Scientist: What is the target?

Colleague: It is FliS, a flagellar secretion chaperone from Pseudomonadota. The site is mostly helical, mixing hydrophobic patches with charged stretches.

Scientist: Here is the target sequence: MFATAVRSSTSLYQRQAGAYNQVAVSTGVGGASAHGLIGMLYDGLMESMAQARGAMRSKSVDAKHRAIRRALAIVDDGLRAGLNLEAGGQLAAGLNDLYAYVTLRLTHANLHNDESAIDECVRLIEPLRSAWAQIGDQAPI

And the starting design, an 83-residue minibinder: SPRKLLKDLISLIFSDAGNQEKAKKLLEDFEDDDDDDEEYIEEVIEKKGEKPDEIKDKEPNLPHSVQLIQFQLLSAFRAAASS

Predicted starting complex, target first:
């Protein structure tokens, strides 16, 4: 009963018809598998955090803002927004809380040029990224 | 089976194709320059600052619970990988 209420998102996706038709064509990003997309989001997040750290060291404010924006968007709009909080139980709730904490730390790092806050986020995310990648050897590219 | 466990885990994490399409668009858009980076970050900061006026030492004091949460997530991911 609990799981039956969450079908509306799929209907909305069908109304945005054009973009998804390209999935069969874009095998690298195309999310021939949702697992691959999540892995790419993790990889992009790790890259963005490293870029933010490098931009802080080189005092490039524009590069820092771009990297932090990318990281925040990946966490909030890519990972967190896609969570199935209604059916995902404790697992989805835990991911949501972790991602919210990462968002807080990234904005702190941006405001204070605090590399240790970025390093904390890396320690939280990298093991998840690695374990996620190990799940995904079900299909070649 | 490992494939079923993976599908169950994905359905718990990513529930719909619309969110997957948004994620794909996100990844593609980072190839392009975005002139509004500072404005976006400022909007995120404003939302954080809109927390209840009583930010009673909102010290990010979730470290122990966040570590526990991460441990539980890792355990779930690793179980899916080993089955």
């Amino acid at each position: 009963m609990f799981a039956t209420a969450v079908r509306s998102s799929t209907s909305l996706y069908q109304r945005q018809a054009g973009a998804y038709n390209q999935v069969a064509v874009s095998t690298g990003v195309g999310g021939a598998s949702a697992h691959g997309l999540i892995g790419m989001l993790y990889d992009g997040l790790m890259e963005s955090m490293a870029q933010a750290r490098g931009a802080m060291r080189s005092k490039s404010v524009d590069a820092k803002h771009r990297a932090i924006r990318r990281a925040l968007a990946i966490v909030d709009d890519g990972l967190r927004a896609g969570l199935n909080l209604e059916a995902g139980g404790q697992l989805a709730a835990g991911l949501n809380d972790l991602y919210a904490y990462v968002t807080l730390r990234l904005t702190h790092a941006n405001l204070h040029n605090d590399e240790s806050a970025i390093d904390e986020c890396v320690r939280l995310i990298e093991p998840l990224r690695s374990a996620w990648a190990q799940i995904g050897d079900q299909a070649p590219i | 089976s490992p494939r079923k466990l993976l599908k169950d885990l994905i359905s718990l994490i990513f529930s719909d194709a619309g969110n997957q399409e948004k994620a794909k668009k996100l990844l593609e858009d980072f190839e392009d320059d975005d002139d509004d980076d500072e404005e976006y970050i400022e909007e995120v900061i404003e939302k954080k600052g809109e927390k209840p006026d009583e930010i009673k030492d909102k010290e990010p004091n979730l470290p122990h619970s966040v570590q526990l949460i991460q441990f539980q997530l890792l355990s779930a991911f690793r179980a899916a990988a080993s089955s």

How are changes to the binder judged?

Colleague: Each round is compared with the best so far, the working design. All structures and binding effects here are predictions, not laboratory measurements.

Scientist: What do I13Q and D34S do?

Colleague: The ranking holds about steady, so neither is kept. Q13 retains target I38 but loses L95 and W132, and S34 gives up a salt bridge to target R69. The contacts don't explain why this costs so little.

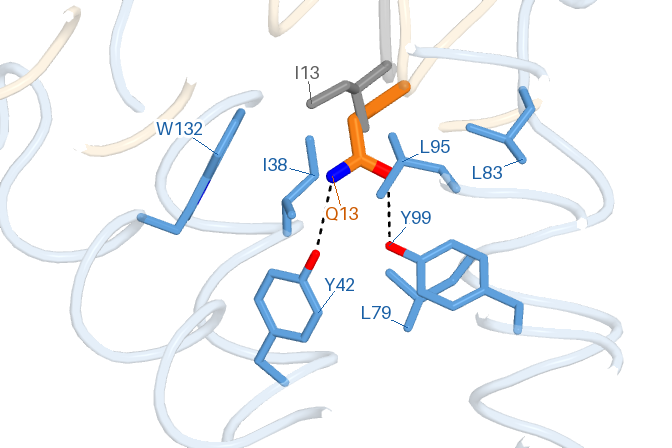
I13Q near target I38, L95 and W132, with the old side chain gray, the new one orange and target residues blue. The close-ups each come from a single predicted structure, whose polar contacts are dashed; the description keeps to bonds found in a majority of the models.

Scientist: And R3T with L27V?

Colleague: Computed binding is essentially unchanged, and the starting design stays. T3 loses a hydrogen bond to target Q138's backbone, while the smaller valine still reaches target M40 and L41.

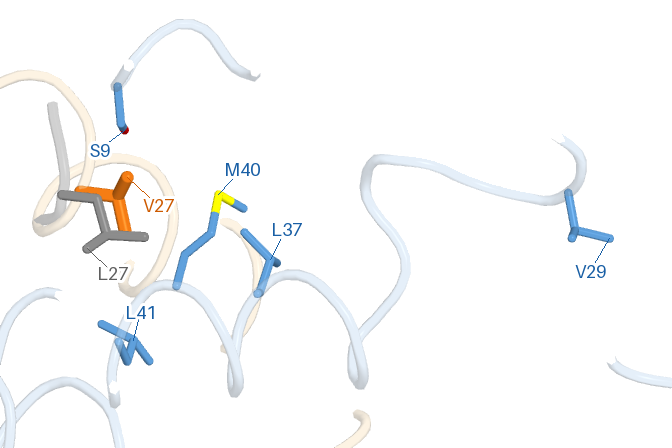
L27V beside target L37, M40 and L41.

Scientist: What about A23S and Q70R?

Colleague: The pair ranks lower, with no reliable pose, and is dropped. A23 lay against target L41, and Q70 hydrogen-bonded to the backbone of target R123 and L124. Serine may be too polar, or arginine unwelcome beside R123.

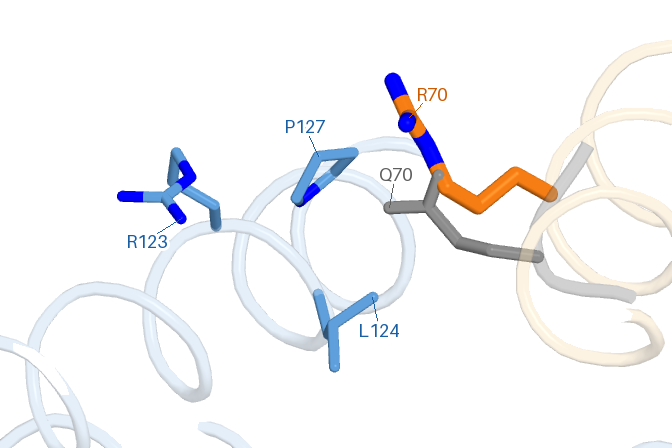
Q70R, overlaid on the earlier pose, near target R123, L124 and P127.

Scientist: How do F14Y and A23L fare?

Colleague: The modelled interaction gets stronger, making this the working design. F14 touched target A34 and I38. In a shifted pose, Y14 nestles among target I38, L79, G82, L83 and W132, hydrogen-bonding to Y99 and the L79 backbone. L23 keeps target L41 and adds G78. Both an anchored hydroxyl and fuller packing could contribute.

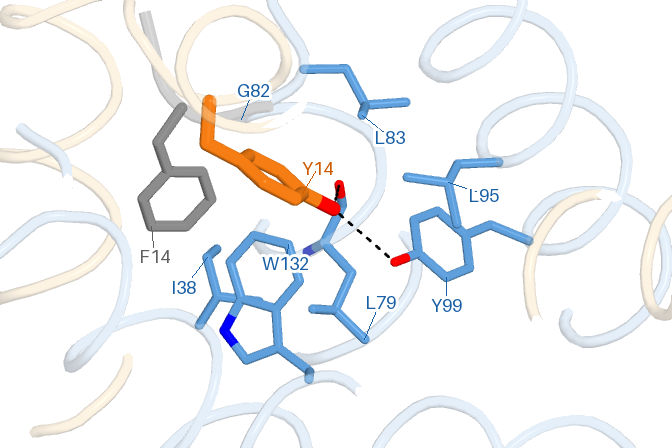
F14Y among target I38, L79, Y99 and W132.

Scientist: What happens with S11L, D36F and L74T?

Colleague: Computed binding goes down sharply, so all are discarded. The pose moves, and position 11, previously almost free, meets target H35, W132 and I135. F36 loses a faint contact with target R69, and T74 keeps target P127 but not L128. That lost hydrophobic cover may matter.

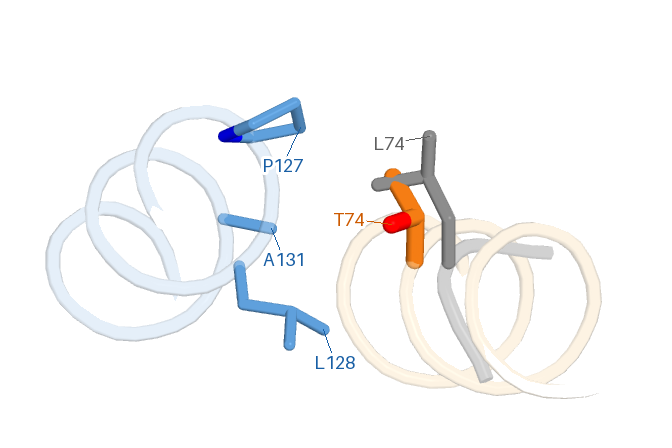
L74T beside target P127, L128 and A131.

Scientist: And E31D with Y40I?

Colleague: They underperform badly in silico and are set aside. Y40 rested on target R69 and A73 and hydrogen-bonded to D77, whereas E31 only grazed the target. The binder shifts, and neither replacement holds a contact.

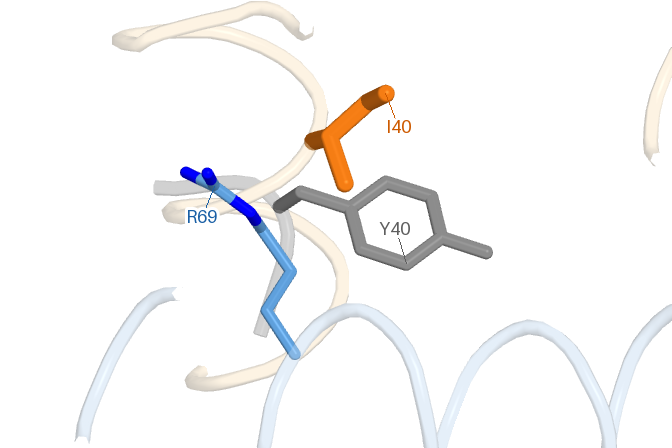
Y40I near target R69, with the old binder overlaid on the new pose.

Scientist: What about E31H and Y40F?

Colleague: This variant ranks far lower, leaving the working design in place. Again the pose moves and neither position engages. Phenylalanine keeps the ring, so tyrosine's hydroxyl may be important here, although position 31 changes in both rounds.

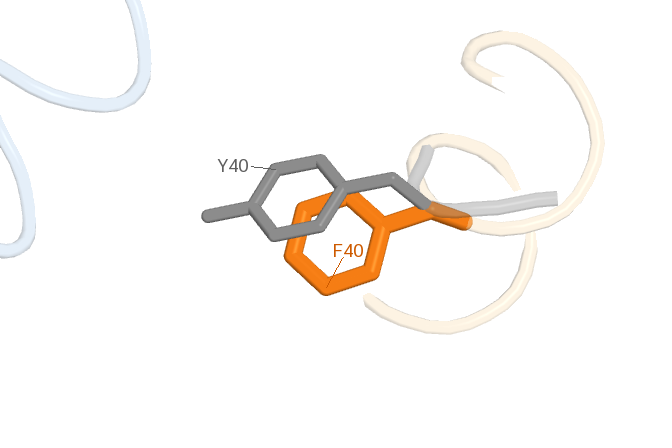
Y40F, with the old binder overlaid on the new pose and no target residue close enough to draw.

Scientist: What comes of P52M and I55N?

Colleague: The result is expected to be a weaker binder and isn't kept. Both loop residues only brushed the target; now M52 lies against target L104 and N55 makes no lasting contact. Removing proline might loosen the loop.

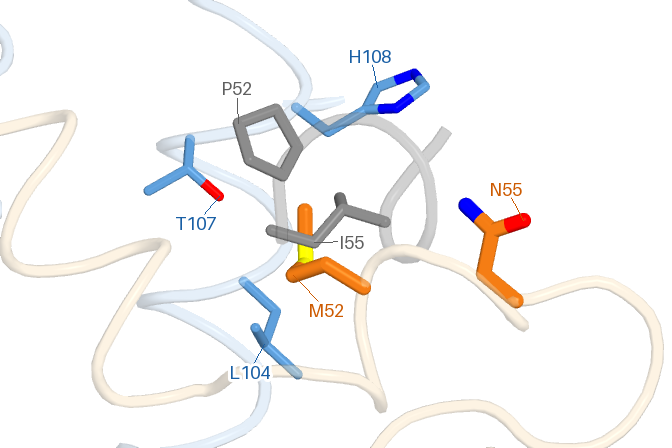
P52M and I55N near target L104, T107 and H108, with the old binder overlaid on the new pose.

Scientist: And I13L with S65Y?

Colleague: They outperform the working design in silico and both carry forward. L13 keeps isoleucine's contacts with target N84, L91, A92 and L95, and adds G88. S65 had no steady partner, but Y65 packs against target D97 and hydrogen-bonds to it. Better shape, longer reach or both could be responsible.

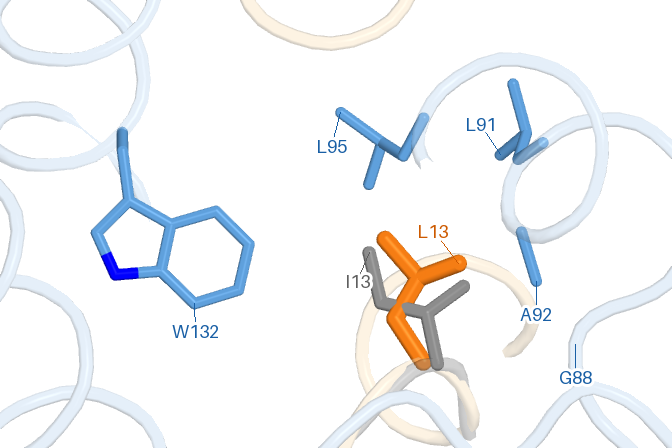
I13L among target G88, L91, A92 and L95.

Scientist: What do D37N, I41A and P63K do?

Colleague: The modelled interaction gets much weaker, with no trustworthy pose, so they are rejected. D37 formed a salt bridge with target R69, I41 covered target H65, I68, R69 and L72, and P63 touched target Y101. Losing charge, bulk or rigidity could each hurt.

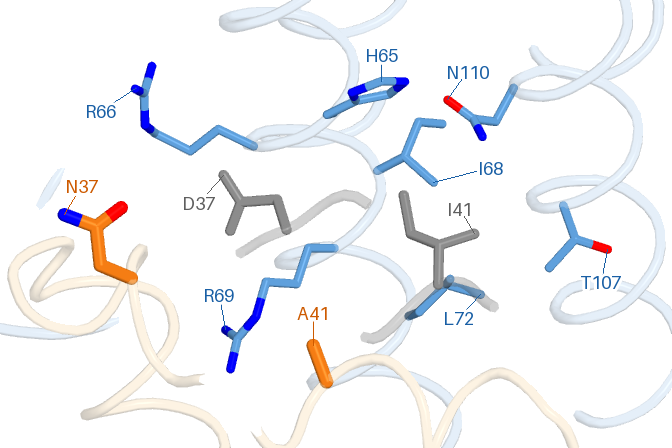
I41A and D37N, overlaid on the earlier pose, near target H65, R66, R69 and L72.

Scientist: How about E43Y, K51A and A80V?

Colleague: Computed binding goes up, and this becomes the working design. Positions 43 and 51 have no steady contact before or after, and V80 meets target I135 as alanine did. The pose shifts, with binder D36 engaging target R66 and R69 as binder D37 lets go. Valine may pack more fully, but no single change earns the credit.

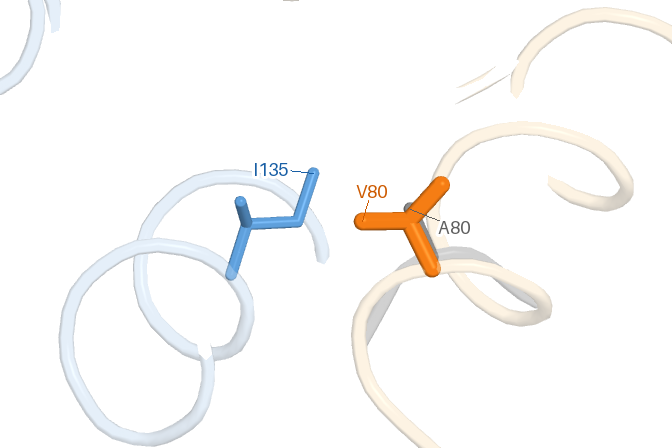
A80V beside target I135.

Scientist: And I41L, I45K and Q70K?

Colleague: They rank far lower, give no dependable pose and are dropped. I41 sat on target H65, R66 and R69, and I45 reached target I68 and L72 as well as H65 and R69. Lysine at 45 would bring positive charge to a greasy patch with a basic rim. Q70, which bonded to the target backbone, has now given way to a basic residue in two losing rounds.

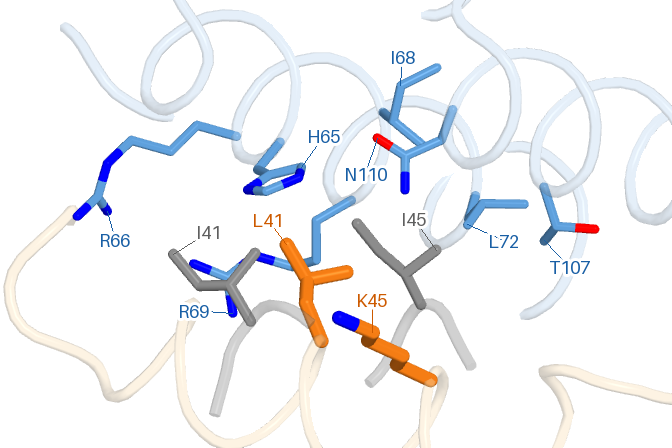
I45K and I41L, overlaid on the earlier pose, near target H65, I68, R69 and L72.

Scientist: What about F30L, K48Y and L73T?

Colleague: Computed binding drops steeply, so none is kept. The pose shifts and L30, at a previously marginal position, gains target R70 and I74. Y48 trades salt bridges with target D76 and D77 for a hydrogen bond and packing. T73 still meets target L91, L95 and L128, but is small and polar for such neighbours. Either of those two could be costly.

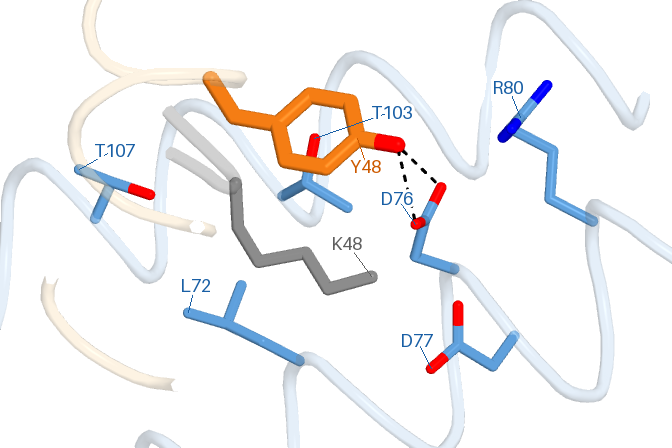
K48Y near target L72, D76, D77 and T103.

Scientist: What follows from S11L, D32V and I41E?

Colleague: This is expected to be a much weaker binder and is discarded. L11 and V32 hold no steady contact, much like their predecessors. E41 swaps packing on target H65, R66 and R69 for a salt bridge to R69, while binder D33 and D36 lose backbone hydrogen bonds. Charge pairing may be a poor substitute for isoleucine's fit.

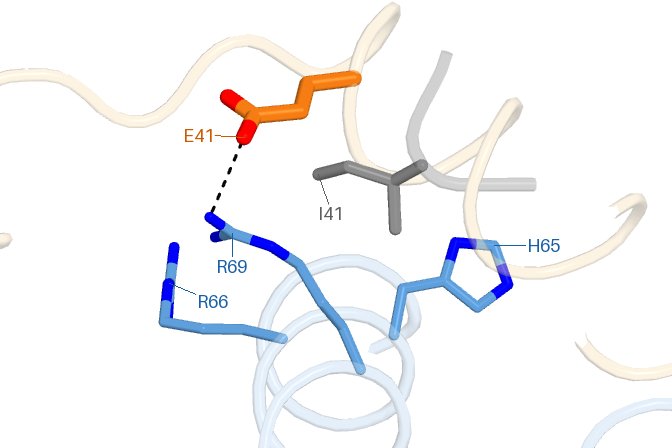
I41E beside target H65, R66 and R69.

Scientist: And V44I with V66A?

Colleague: The modelled interaction hardly changes, and the working design stands. Position 44 stays on target R69. A66 keeps target Y101 but loses L98 and L124, and binder L73 picks up L98, perhaps compensating.

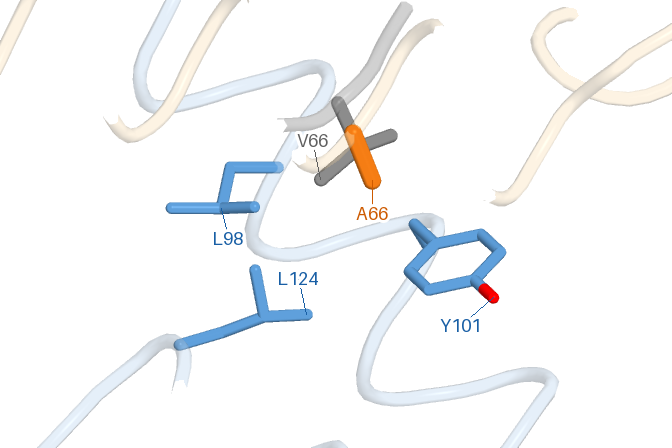
V66A near target L98, Y101 and L124.

Scientist: How do D35L and V44I fare?

Colleague: They underperform in silico and aren't adopted. The pose moves, taking position 44 from target R69 to L72, while position 35 stays unengaged. Since V44I was tolerated earlier, suspicion falls on D35L, which removes an acid from a loop facing target arginines.

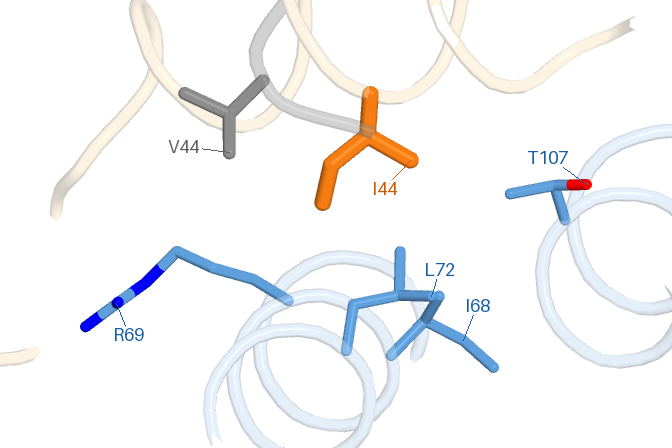
V44I near target I68, R69 and L72.

Scientist: What about I41L with V66A?

Colleague: Computed binding goes down, so the working design is retained. A66 sheds the same contacts as before, when it was tolerated. L41 keeps target H65 and R69 but loses R66, and the nearby binder loop loses backbone hydrogen bonds. That suggests isoleucine's branching matters.

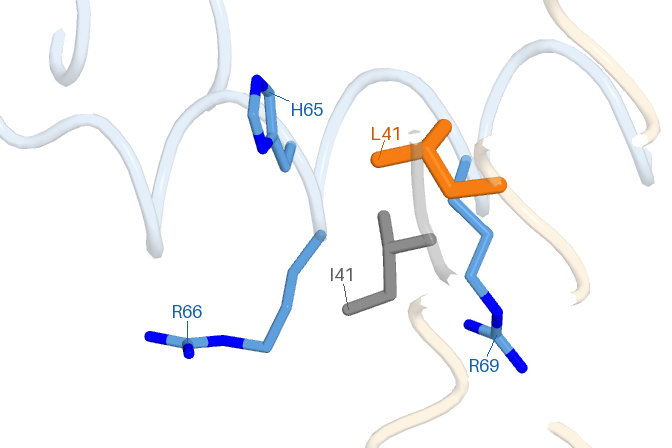
I41L beside target H65, R66 and R69.

Scientist: And D16S with P52K?

Colleague: The pair ranks much lower and is dropped. S16 only skims target N84, which aspartate packed against, and K52 reaches target L104 where proline had no steady contact. The pose shifts, and binder N19 loses hydrogen bonds to the backbone of target A81 and L83. Either loop may be disturbed.

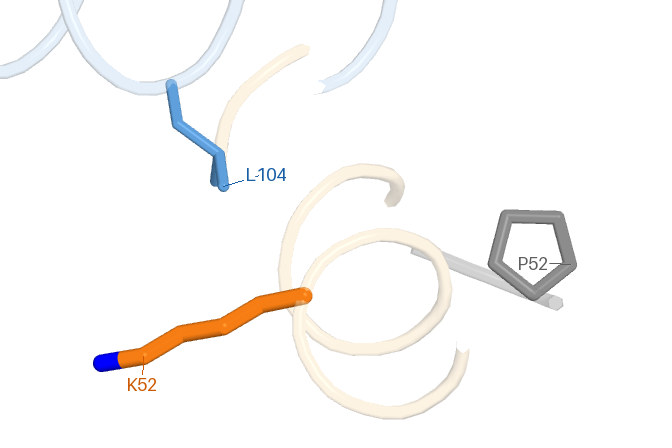
P52K near target L104, with the old binder overlaid on the new pose.

Scientist: Which design comes out best?

Colleague: The one carrying I13L, F14Y, A23L, E43Y, K51A, S65Y and A80V. It ranks far higher than the start, with a confidently predicted interface: SPRKLLKDLISLLYSDAGNQEKLKKLLEDFEDDDDDDEEYIEYVIEKKGEAPDEIKDKEPNLPHYVQLIQFQLLSAFRAVASS

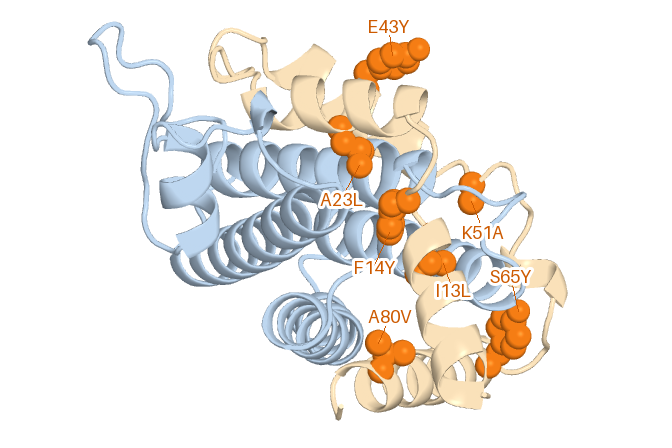
The final complex, with the target pale blue, the binder pale orange and side chains that differ from the start as orange spheres.

Scientist: So what does this target want?

Colleague: The predictions favor broad hydrophobic packing with well-placed polar anchors. Binder L13, L73 and F77 cover target L91, L95, L128 and W132, V80 meets target I135, and L23 and L27 cover target L41. Tyrosine suits position 14, bonding to target Y99, and 65, bonding to target D97.

They also favor isoleucines at binder 41 and 45 against the target's H65 to L72 stretch, an acidic loop facing target R66 and R69, lysine at 48 opposite target D76 and D77, and glutamine at 70 for backbone hydrogen bonds.

Changes came in groups, so the cautions are inferences. The predictions disfavor replacing binder Y40, I41 or P52, putting basic residues at 45 or 70, and swapping the leucines at 73 or 74 for threonine.